Biochemist: The target is a microcin J25-processing protein McjB C-terminal domain-containing protein from unclassified Acidobacteriota: MNRFTRWLSLTASDWRLLIAASLVQVLTAFGLRTMSLPTLRRGAARLRLLAHFILRGPEARVIWAIEASGRRLAGVSTCLVRAIVADLALGSPERPLRLTVGVRYEPGGRLQSHAWLADRDRIVIGGSTADQYAPLTVWDSLFA

The starting minibinder has 64 residues: QNYEFDEESLKIIAKKFLEEMENKAREFEEKEDDFDEEELVKELKKMFNKASDSTIKAFLIYNA

Folding the sequences together gives this model.
């Protein structure tokens, strides 16, 4: 399948998801930079209502849309931002998700950090390398 | 309070906190023949628990 054919396989719902994911990522990044953590927690309830509405769809397509749109949002879409947006779109009191920040030690005293979102033992986003990182903190309570 | 919106101040805070954690990691690397990652992680968690909300937010914005 060539590049042009892959482009034509996107549905209208997929385009809605890309635009919606872009918007929620920008709003999340802005909130992180401009709000205290207590204020951000209060604002997250409103942003969750918006995210649940405009990012409605199959989980696999929602995650795809967050990652695909994030590749076009350099400087905005960090792994933390993507994990938060996934939690806003997919999490609920009936399905609490765990946002984890971890570090990996590298020789020479360097640390790499990463953020991911999990549903109990399954990684929802931030995935394939998360088990290489030691968890430092879990932010369930930020967005529960 | 408004100084939390100053991007340069947030970057400085984030860089300083990362440097503190990396200094701790270097202490473990230099002081022990047998590197104990579990104890390092325990110390890093203590540093997170002692840090201010502003420091944690700045770190997560620029390092996560």
């Amino acid at each position: 399948m060539n590049r042009f054919t892959r482009w034509l396989s996107l549905t209208a719902s997929d385009w809605r998801l890309l635009i919606a994911a872009s918007l929620v990522q920008v709003l999340t990044a802005f909130g992180l930079r401009t709000m205290s953590l207590p204020t951000l927690r209060r604002g997250a309830a409103r942003l969750r209502l918006l995210a649940h509405f405009i990012l409605r769809g199959p989980e696999a397509r929602v995650i795809w849309a967050i990652e695909a749109s994030g590749r076009r949002l350099a400087g905005v879409s960090t792994c933390l931002v993507r994990a938060i947006v996934a939690d806003l779109a997919l999490g609920s009191p009936e399905r609490p998700l765990r946002l984890t920040v971890g570090v990996r030690y590298e020789p020479g005293g360097r640390l790499q950090s990463h953020a991911w979102l999990a549903d109990r033992d399954r990684i929802v986003i931030g995935g394939s390398t998360a088990d290489q990182y030691a968890p430092l903190t879990v932010w369930d309570s930020l967005f529960a | 309070q408004n100084y939390e919106f100053d991007e340069e101040s947030l970057k400085i805070i984030a860089k300083k906190f990362l440097e503190e954690m990396e200094n701790k990691a270097r202490e473990f690397e230099e002081k022990e023949d047998d590197f104990d990652e579990e104890e390092l992680v325990k110390e890093l968690k203590k540093m997170f628990n002692k840090a201010s909300d502003s420091t944690i937010k700045a770190f997560l914005i620029y390092n996560a």

Where do they meet?

Structural biologist: The binder's first helix lies along target Tyr105 and Gly109 to Leu111, its second against Ala134 to Thr137, and its third against Leu32 to Leu37, Leu80 and Val101. All structures and mutation effects here are computed predictions, not measurements.

Biochemist: What happens with binder Leu18 to Gln and Ala64 to Val?

Structural biologist: Computed binding goes up, and this becomes the working design. Leu18 only grazed target Leu111, whereas Gln hydrogen-bonds to its backbone. At the binder's tip, Val fills out Ala's light contact, settling against target Leu80, Val101, His114 and Ala115. Either could account for the gain, which comes despite lost hydrogen bonds to target Gly109 and Ser113.

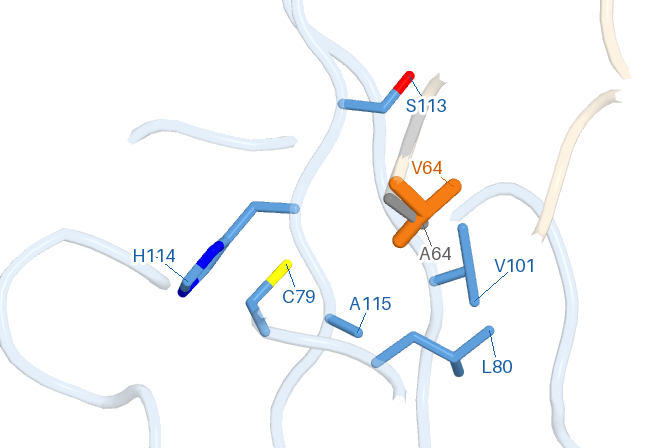
Ala64 to Val near target Leu80, Val101, His114 and Ala115, with the old side chain gray, the new orange and target residues blue. Throughout, dashed lines are the polar contacts of just the one model drawn; the text follows the consensus of the predictions, so the two can differ.

Biochemist: And Phe5, Glu22 and Ile61, all to Tyr?

Structural biologist: The variant is far less likely to bind, by the model, which cannot place it reliably. Phe5 lay against target Thr34, Glu22 against Arg110 and Leu111, and Ile61 against Leu32 and Arg33. Tyrosine may be too bulky somewhere, but the cause is unresolved.

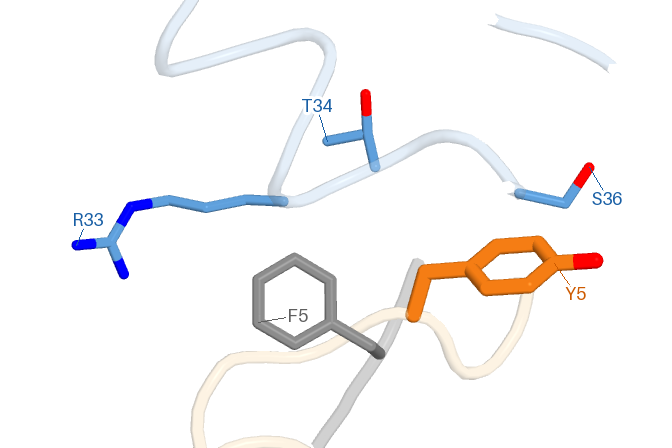
Phe5 to Tyr, laid onto the earlier pose, near target Arg33, Thr34 and Ser36.

Biochemist: What about Asp34 to Gly?

Structural biologist: Computed binding hardly changes, so Asp stays. Neither residue makes lasting contact with the target from this binder loop.

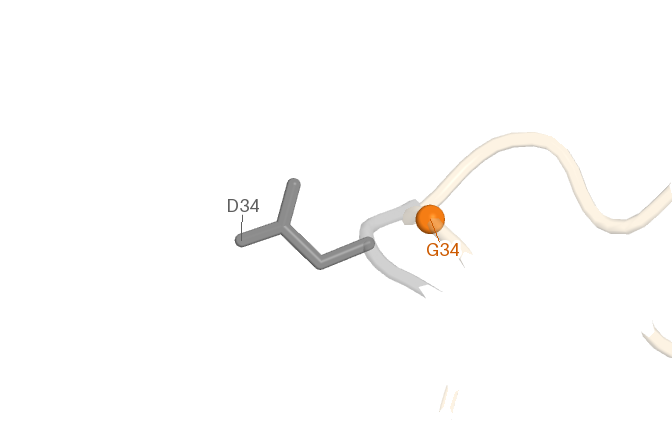
Asp34 to Gly, with no target residue close enough to draw.

Biochemist: Glu7 to Gln, in the first helix?

Structural biologist: The modelled interface is about as good as before. Glu only brushed target Arg33, while Gln rests against it and hydrogen-bonds to its backbone. Losing a negative charge near arginine may offset that. Glu is kept.

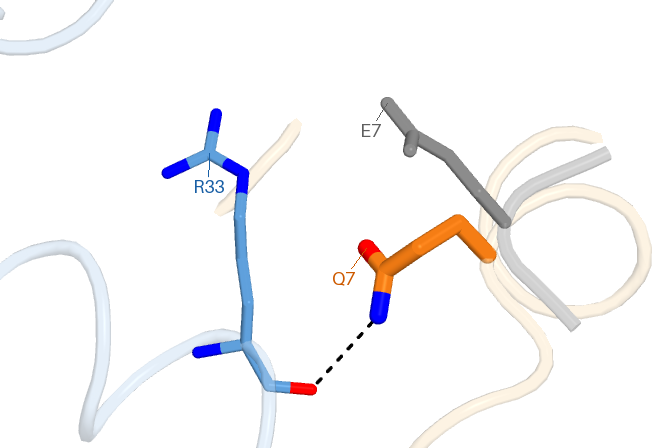
Glu7 to Gln beside target Arg33.

Biochemist: How does Phe59 to Met fare, in the third helix?

Structural biologist: It is predicted to diminish binding. Both side chains just skim target Ser113, so direct contact explains little. Binder Leu44 replaces Met21 against target Leu111, hinting that the rigid ring helps organize its neighbours.

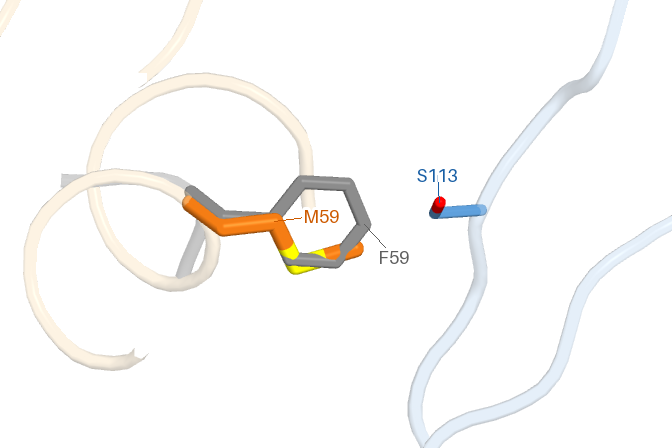
Phe59 to Met near target Ser113.

Biochemist: Suppose Tyr3 to Phe, Met21 to Phe and Phe59 to Val come together?

Structural biologist: The modelled interface deteriorates sharply. Binder position 3 stays off the target, Phe21 meets target Leu111 as Met did, and Val59 loses the faint contact with Ser113. Shrinking residue 59 or crowding residue 21 could disturb the packing, though neither is isolated.

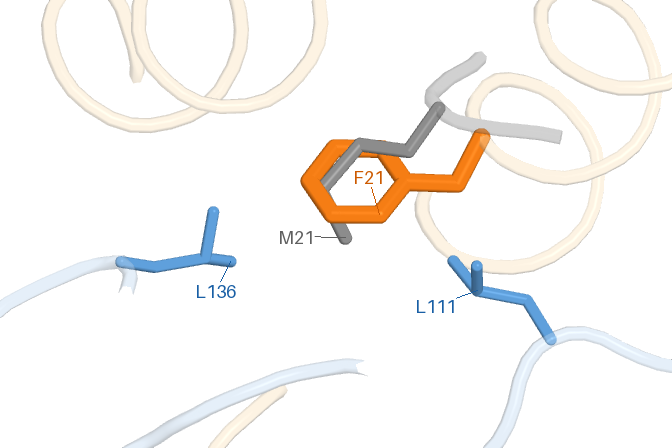
Met21 to Phe near target Leu111 and Leu136.

Biochemist: Glu22 to Ser with Val41 to Glu?

Structural biologist: Computed binding goes down. Ser keeps the hydrogen bond to target Leu111's backbone but gives up Glu's side-on contact with Arg110 and Leu111. Glu41 still meets target Ala134, putting a charge against a nonpolar residue, and binder Leu40 leaves target Tyr105. Either mutation could be costly.

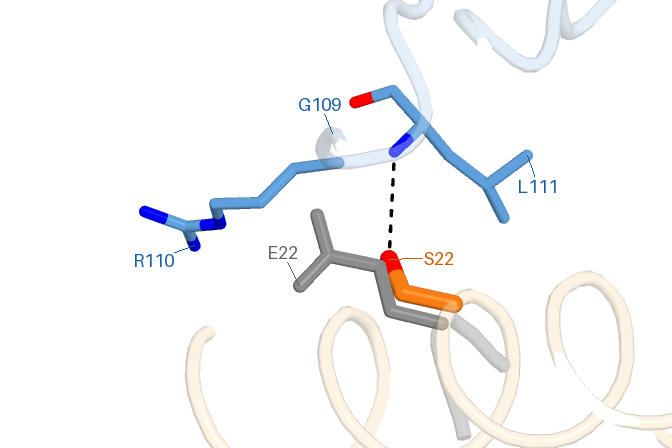
Glu22 to Ser beside target Gly109, Arg110 and Leu111.

Biochemist: Take Phe35 to Leu, Ile61 to Gln and Val64 to Met.

Structural biologist: Together they are predicted to destabilize the complex greatly. Leu35 loses Phe's light touch on target Tyr105. Polar Gln61 keeps target Arg33 but lets go of Leu32. Met64 reaches target Cys79 and Ser113 while leaving Val101. Poorer hydrophobic fit is a plausible cause.

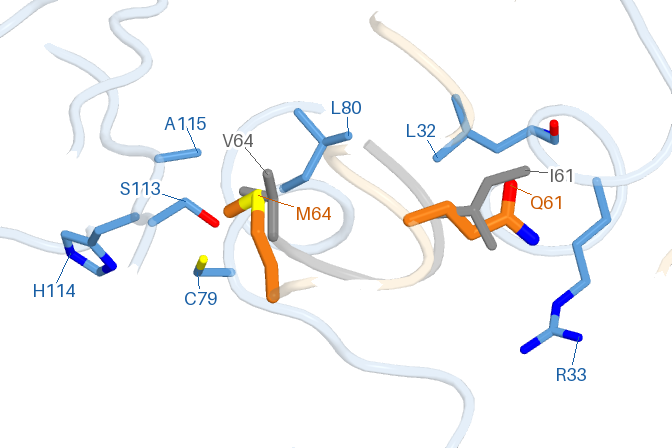
Val64 to Met and Ile61 to Gln near target Leu32, Arg33, Cys79, Leu80 and Ser113 to Ala115.

Biochemist: And Phe35 to Tyr, Leu60 to Met and Ile61 to Ser?

Structural biologist: This variant is less likely to bind, by the model. Tyr35 skims target Tyr105 as Phe did, though binder Leu40 loses contact there. Met60 keeps target Leu80 and Val101, exchanging Leu142 for Trp139. Ser61 trades Ile's packing against target Leu32 and Arg33 for a hydrogen bond to Leu32's backbone, perhaps a poor substitute for buried nonpolar surface.

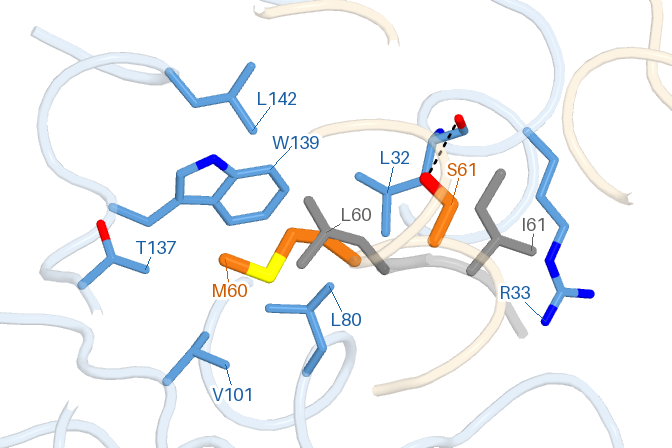
Leu60 to Met and Ile61 to Ser near target Leu32, Arg33, Leu80, Val101, Trp139 and Leu142.

Biochemist: What do Ala25 to Ile and Lys45 to Leu do?

Structural biologist: Computed binding falls steeply. Ala25 sat against target Tyr105, and Ile also reaches Leu111, but its bulk may act as a wedge, since binder Leu40 comes off Tyr105. Leu45 only brushes target Leu136, where Lys lay firmly, and binder Lys57 loses a hydrogen bond to target Leu32. The mutations' effects can't be separated.

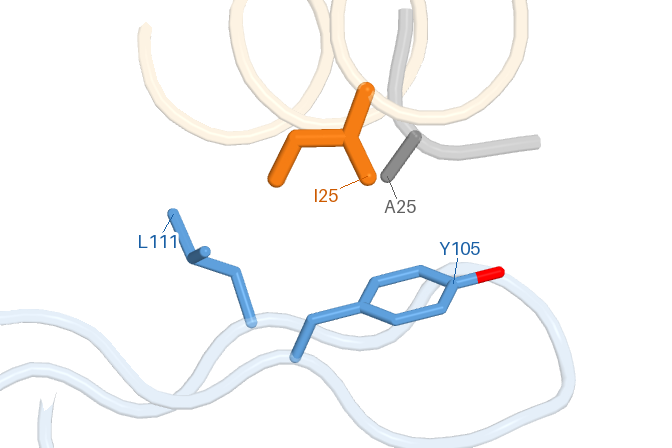
Ala25 to Ile beside target Tyr105 and Leu111.

Biochemist: What about Lys45 to Gln?

Structural biologist: That is predicted to boost binding, and it joins the working design. Gln keeps the contact with target Leu136 and adds a hydrogen bond to Pro135's backbone, so its amide seems well suited to this strand. Binder Ile56 and Phe59 also gain contact with target Leu142 and Leu136 respectively, while Leu44 takes over from Met21 at Leu111.

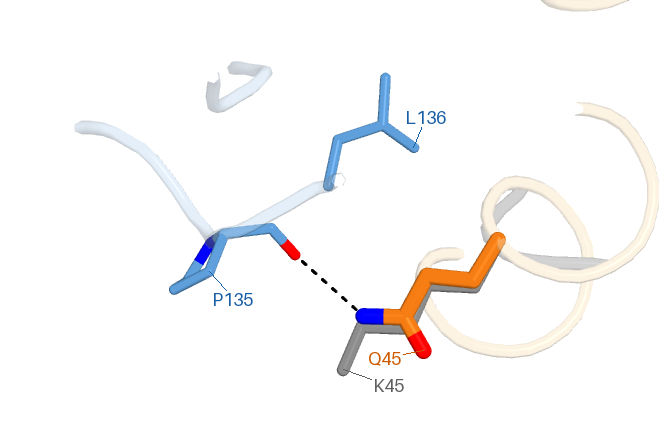
Lys45 to Gln beside target Pro135 and Leu136.

Biochemist: Tyr62 to Phe?

Structural biologist: Predicted binding is essentially unchanged, and Tyr remains. Either ring only grazes target Arg33, so the hydroxyl appears to add little in this design.

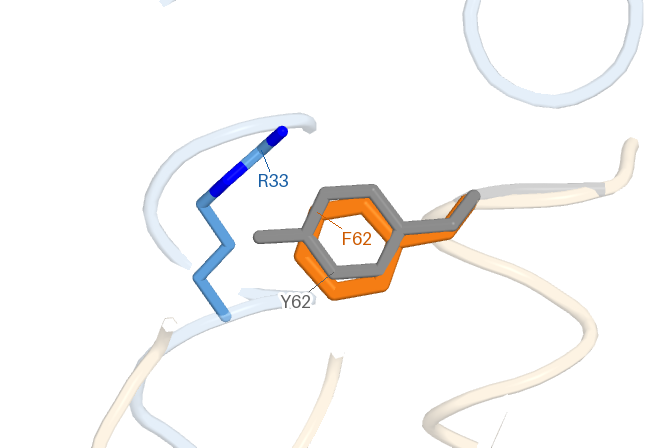
Tyr62 to Phe near target Arg33.

Biochemist: And Phe5 to Leu with Ser9 to Glu?

Structural biologist: The modelled interface neither improves nor deteriorates appreciably, so neither is carried forward. In this pose, both binder positions lack consistent target contact before and after.

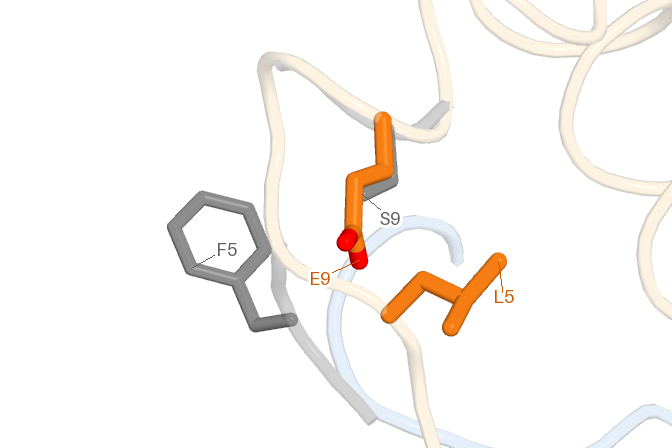
Phe5 to Leu and Ser9 to Glu, with the old binder laid onto the new pose and no target residue close enough to draw.

Biochemist: How about Asn2 to Phe, Glu37 to Tyr and Asp53 to Glu?

Structural biologist: The combination is predicted to stabilize the complex and becomes the working design. Binder Glu37 had no regular partner, but Tyr lies against target Tyr105 and hydrogen-bonds to its backbone. Glu53, longer than Asp, keeps contact with target Leu37 and adds a hydrogen bond to its backbone. Position 2 stays clear of the target. That suggests Tyr37 or Glu53 is responsible, without establishing it.

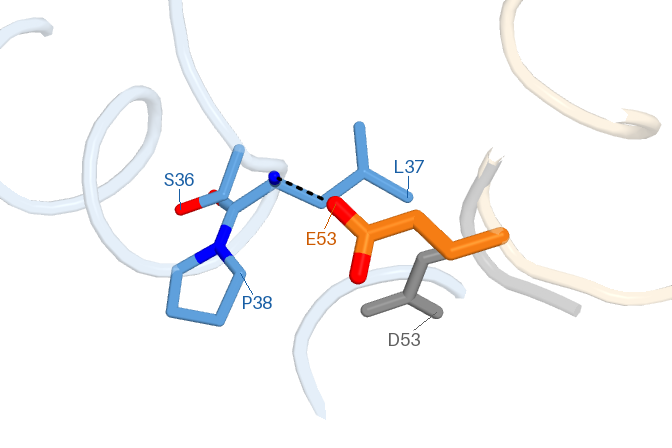
Asp53 to Glu beside target Ser36, Leu37 and Pro38.

Biochemist: Glu29 to Gln, Phe59 to Trp and Ile61 to Ala?

Structural biologist: Computed binding drops drastically, and no dependable pose emerges. Glu29 hydrogen-bonded to target Tyr105, Phe59 rested on Leu136, and Ile61 covered Leu32 and Arg33. Removing a charge, enlarging a ring or trimming a hydrophobic side chain could each contribute.

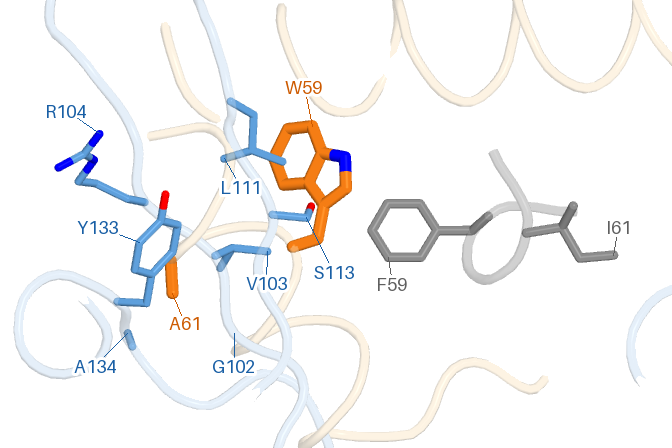
Phe59 to Trp and Ile61 to Ala, laid onto the earlier pose, with target Gly102 to Arg104, Leu111, Ser113, Tyr133 and Ala134.

Biochemist: What follows from Lys57 to Ser?

Structural biologist: The modelled interface deteriorates. Lys lay along target Leu37 and hydrogen-bonded to the backbones of Leu32 and Met35. Ser seems too short, losing those bonds and only skimming Leu37. A new backbone hydrogen bond between binder Gln1 and target Ser36 doesn't compensate.

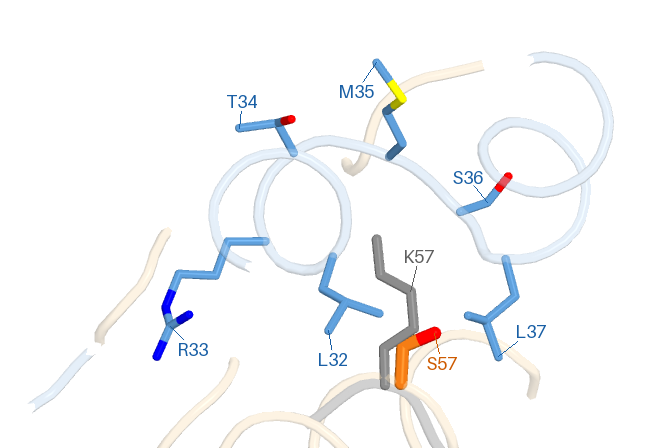
Lys57 to Ser near target Leu32 to Leu37.

Biochemist: And Phe59 to Trp by itself?

Structural biologist: Predicted binding is much weaker, with no trustworthy placement on the target. So Trp alone suffices for a loss like the triple mutant's. Phe's spot against target Leu136 probably can't hold the larger ring. With Met also unfavorable, this position seems to need Phe's particular size and shape.

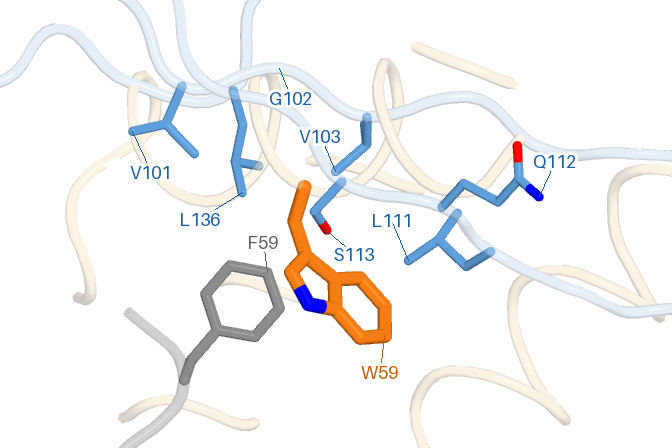
Phe59 to Trp, laid onto the earlier pose, near target Val101 to Val103, Leu111 to Ser113 and Leu136.

Biochemist: Lys57 to Ser together with Tyr62 to Phe?

Structural biologist: The pair is predicted to diminish binding. Ser57 again forfeits the backbone hydrogen bonds. Tyr62 touches and hydrogen-bonds to target Arg33 in the current working design, and Phe does neither. Since Ser57 alone gives a similar decline, it may explain most of this one.

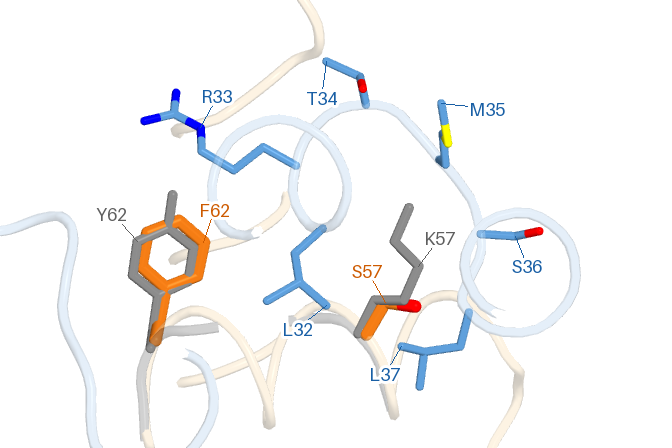
Lys57 to Ser and Tyr62 to Phe near target Leu32 to Leu37.

Biochemist: Glu29 to Gln with Lys57 to Ala?

Structural biologist: By the model, this variant is much less likely to bind. Gln29 retains the hydrogen bond to target Tyr105 but no longer lies against it. Ala57 loses Lys's contacts with target Leu32, Met35 and Leu37 altogether. That fits a need for reach at position 57, although Gln29 may share the cost.

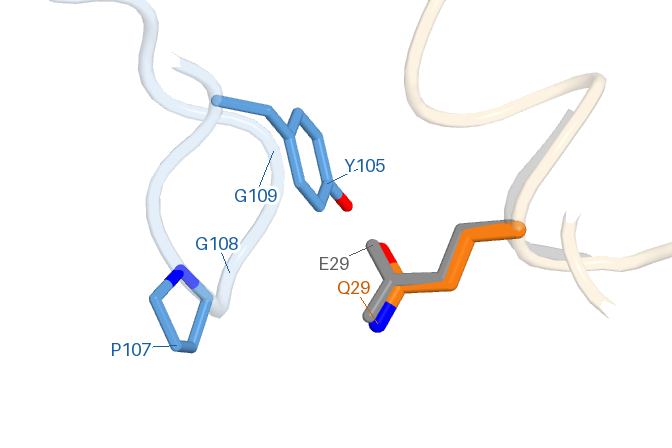
Glu29 to Gln near target Tyr105 and Pro107 to Gly109.

Biochemist: Which design comes out best overall?

Structural biologist: The working design carrying Asn2 to Phe, Leu18 to Gln, Glu37 to Tyr, Lys45 to Gln, Asp53 to Glu and Ala64 to Val. Its computed binding is far above the starting design's, and its interface is confidently predicted. The sequence is: QFYEFDEESLKIIAKKFQEEMENKAREFEEKEDDFDYEELVKELQKMFNKASESTIKAFLIYNV

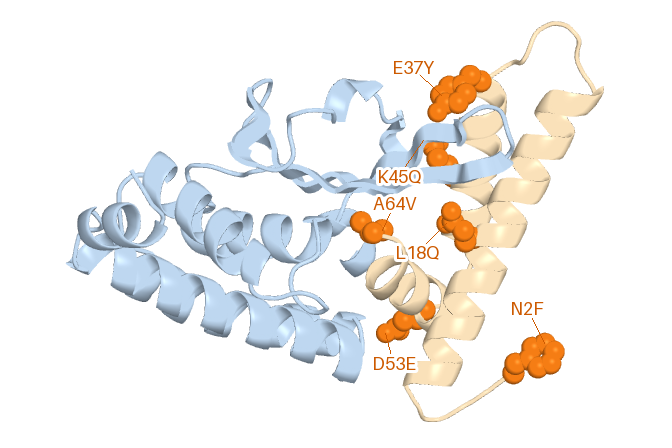
The final complex, with the target pale blue, the binder pale orange and side chains that differ from the start as orange spheres.

Biochemist: So what does this target want from a binder?

Structural biologist: The predictions favor polar side chains long enough to reach its exposed backbone: binder Gln18 and Glu22 at target Leu111, Gln45 at Pro135, Glu53 at Leu37, and Lys57 at Leu32 and Met35. Around target Tyr105, they favor a small residue at binder position 25, Glu at 29 and an aromatic hydrogen-bond partner at 37.

They also favor closely fitted hydrophobic residues: binder Phe59 at target Leu136, Leu60 and Val64 at Leu80, and Ile61 at Leu32. Single mutations support Gln45, Lys57 and Phe59 most directly, while the rest depend on contacts and combined mutations.

By the model, avoid shortening Lys57 or replacing Phe59 with Met or Trp. Be wary of replacing Ile61 or adding bulk at 25, and expect little from changing only positions that stay clear of the target.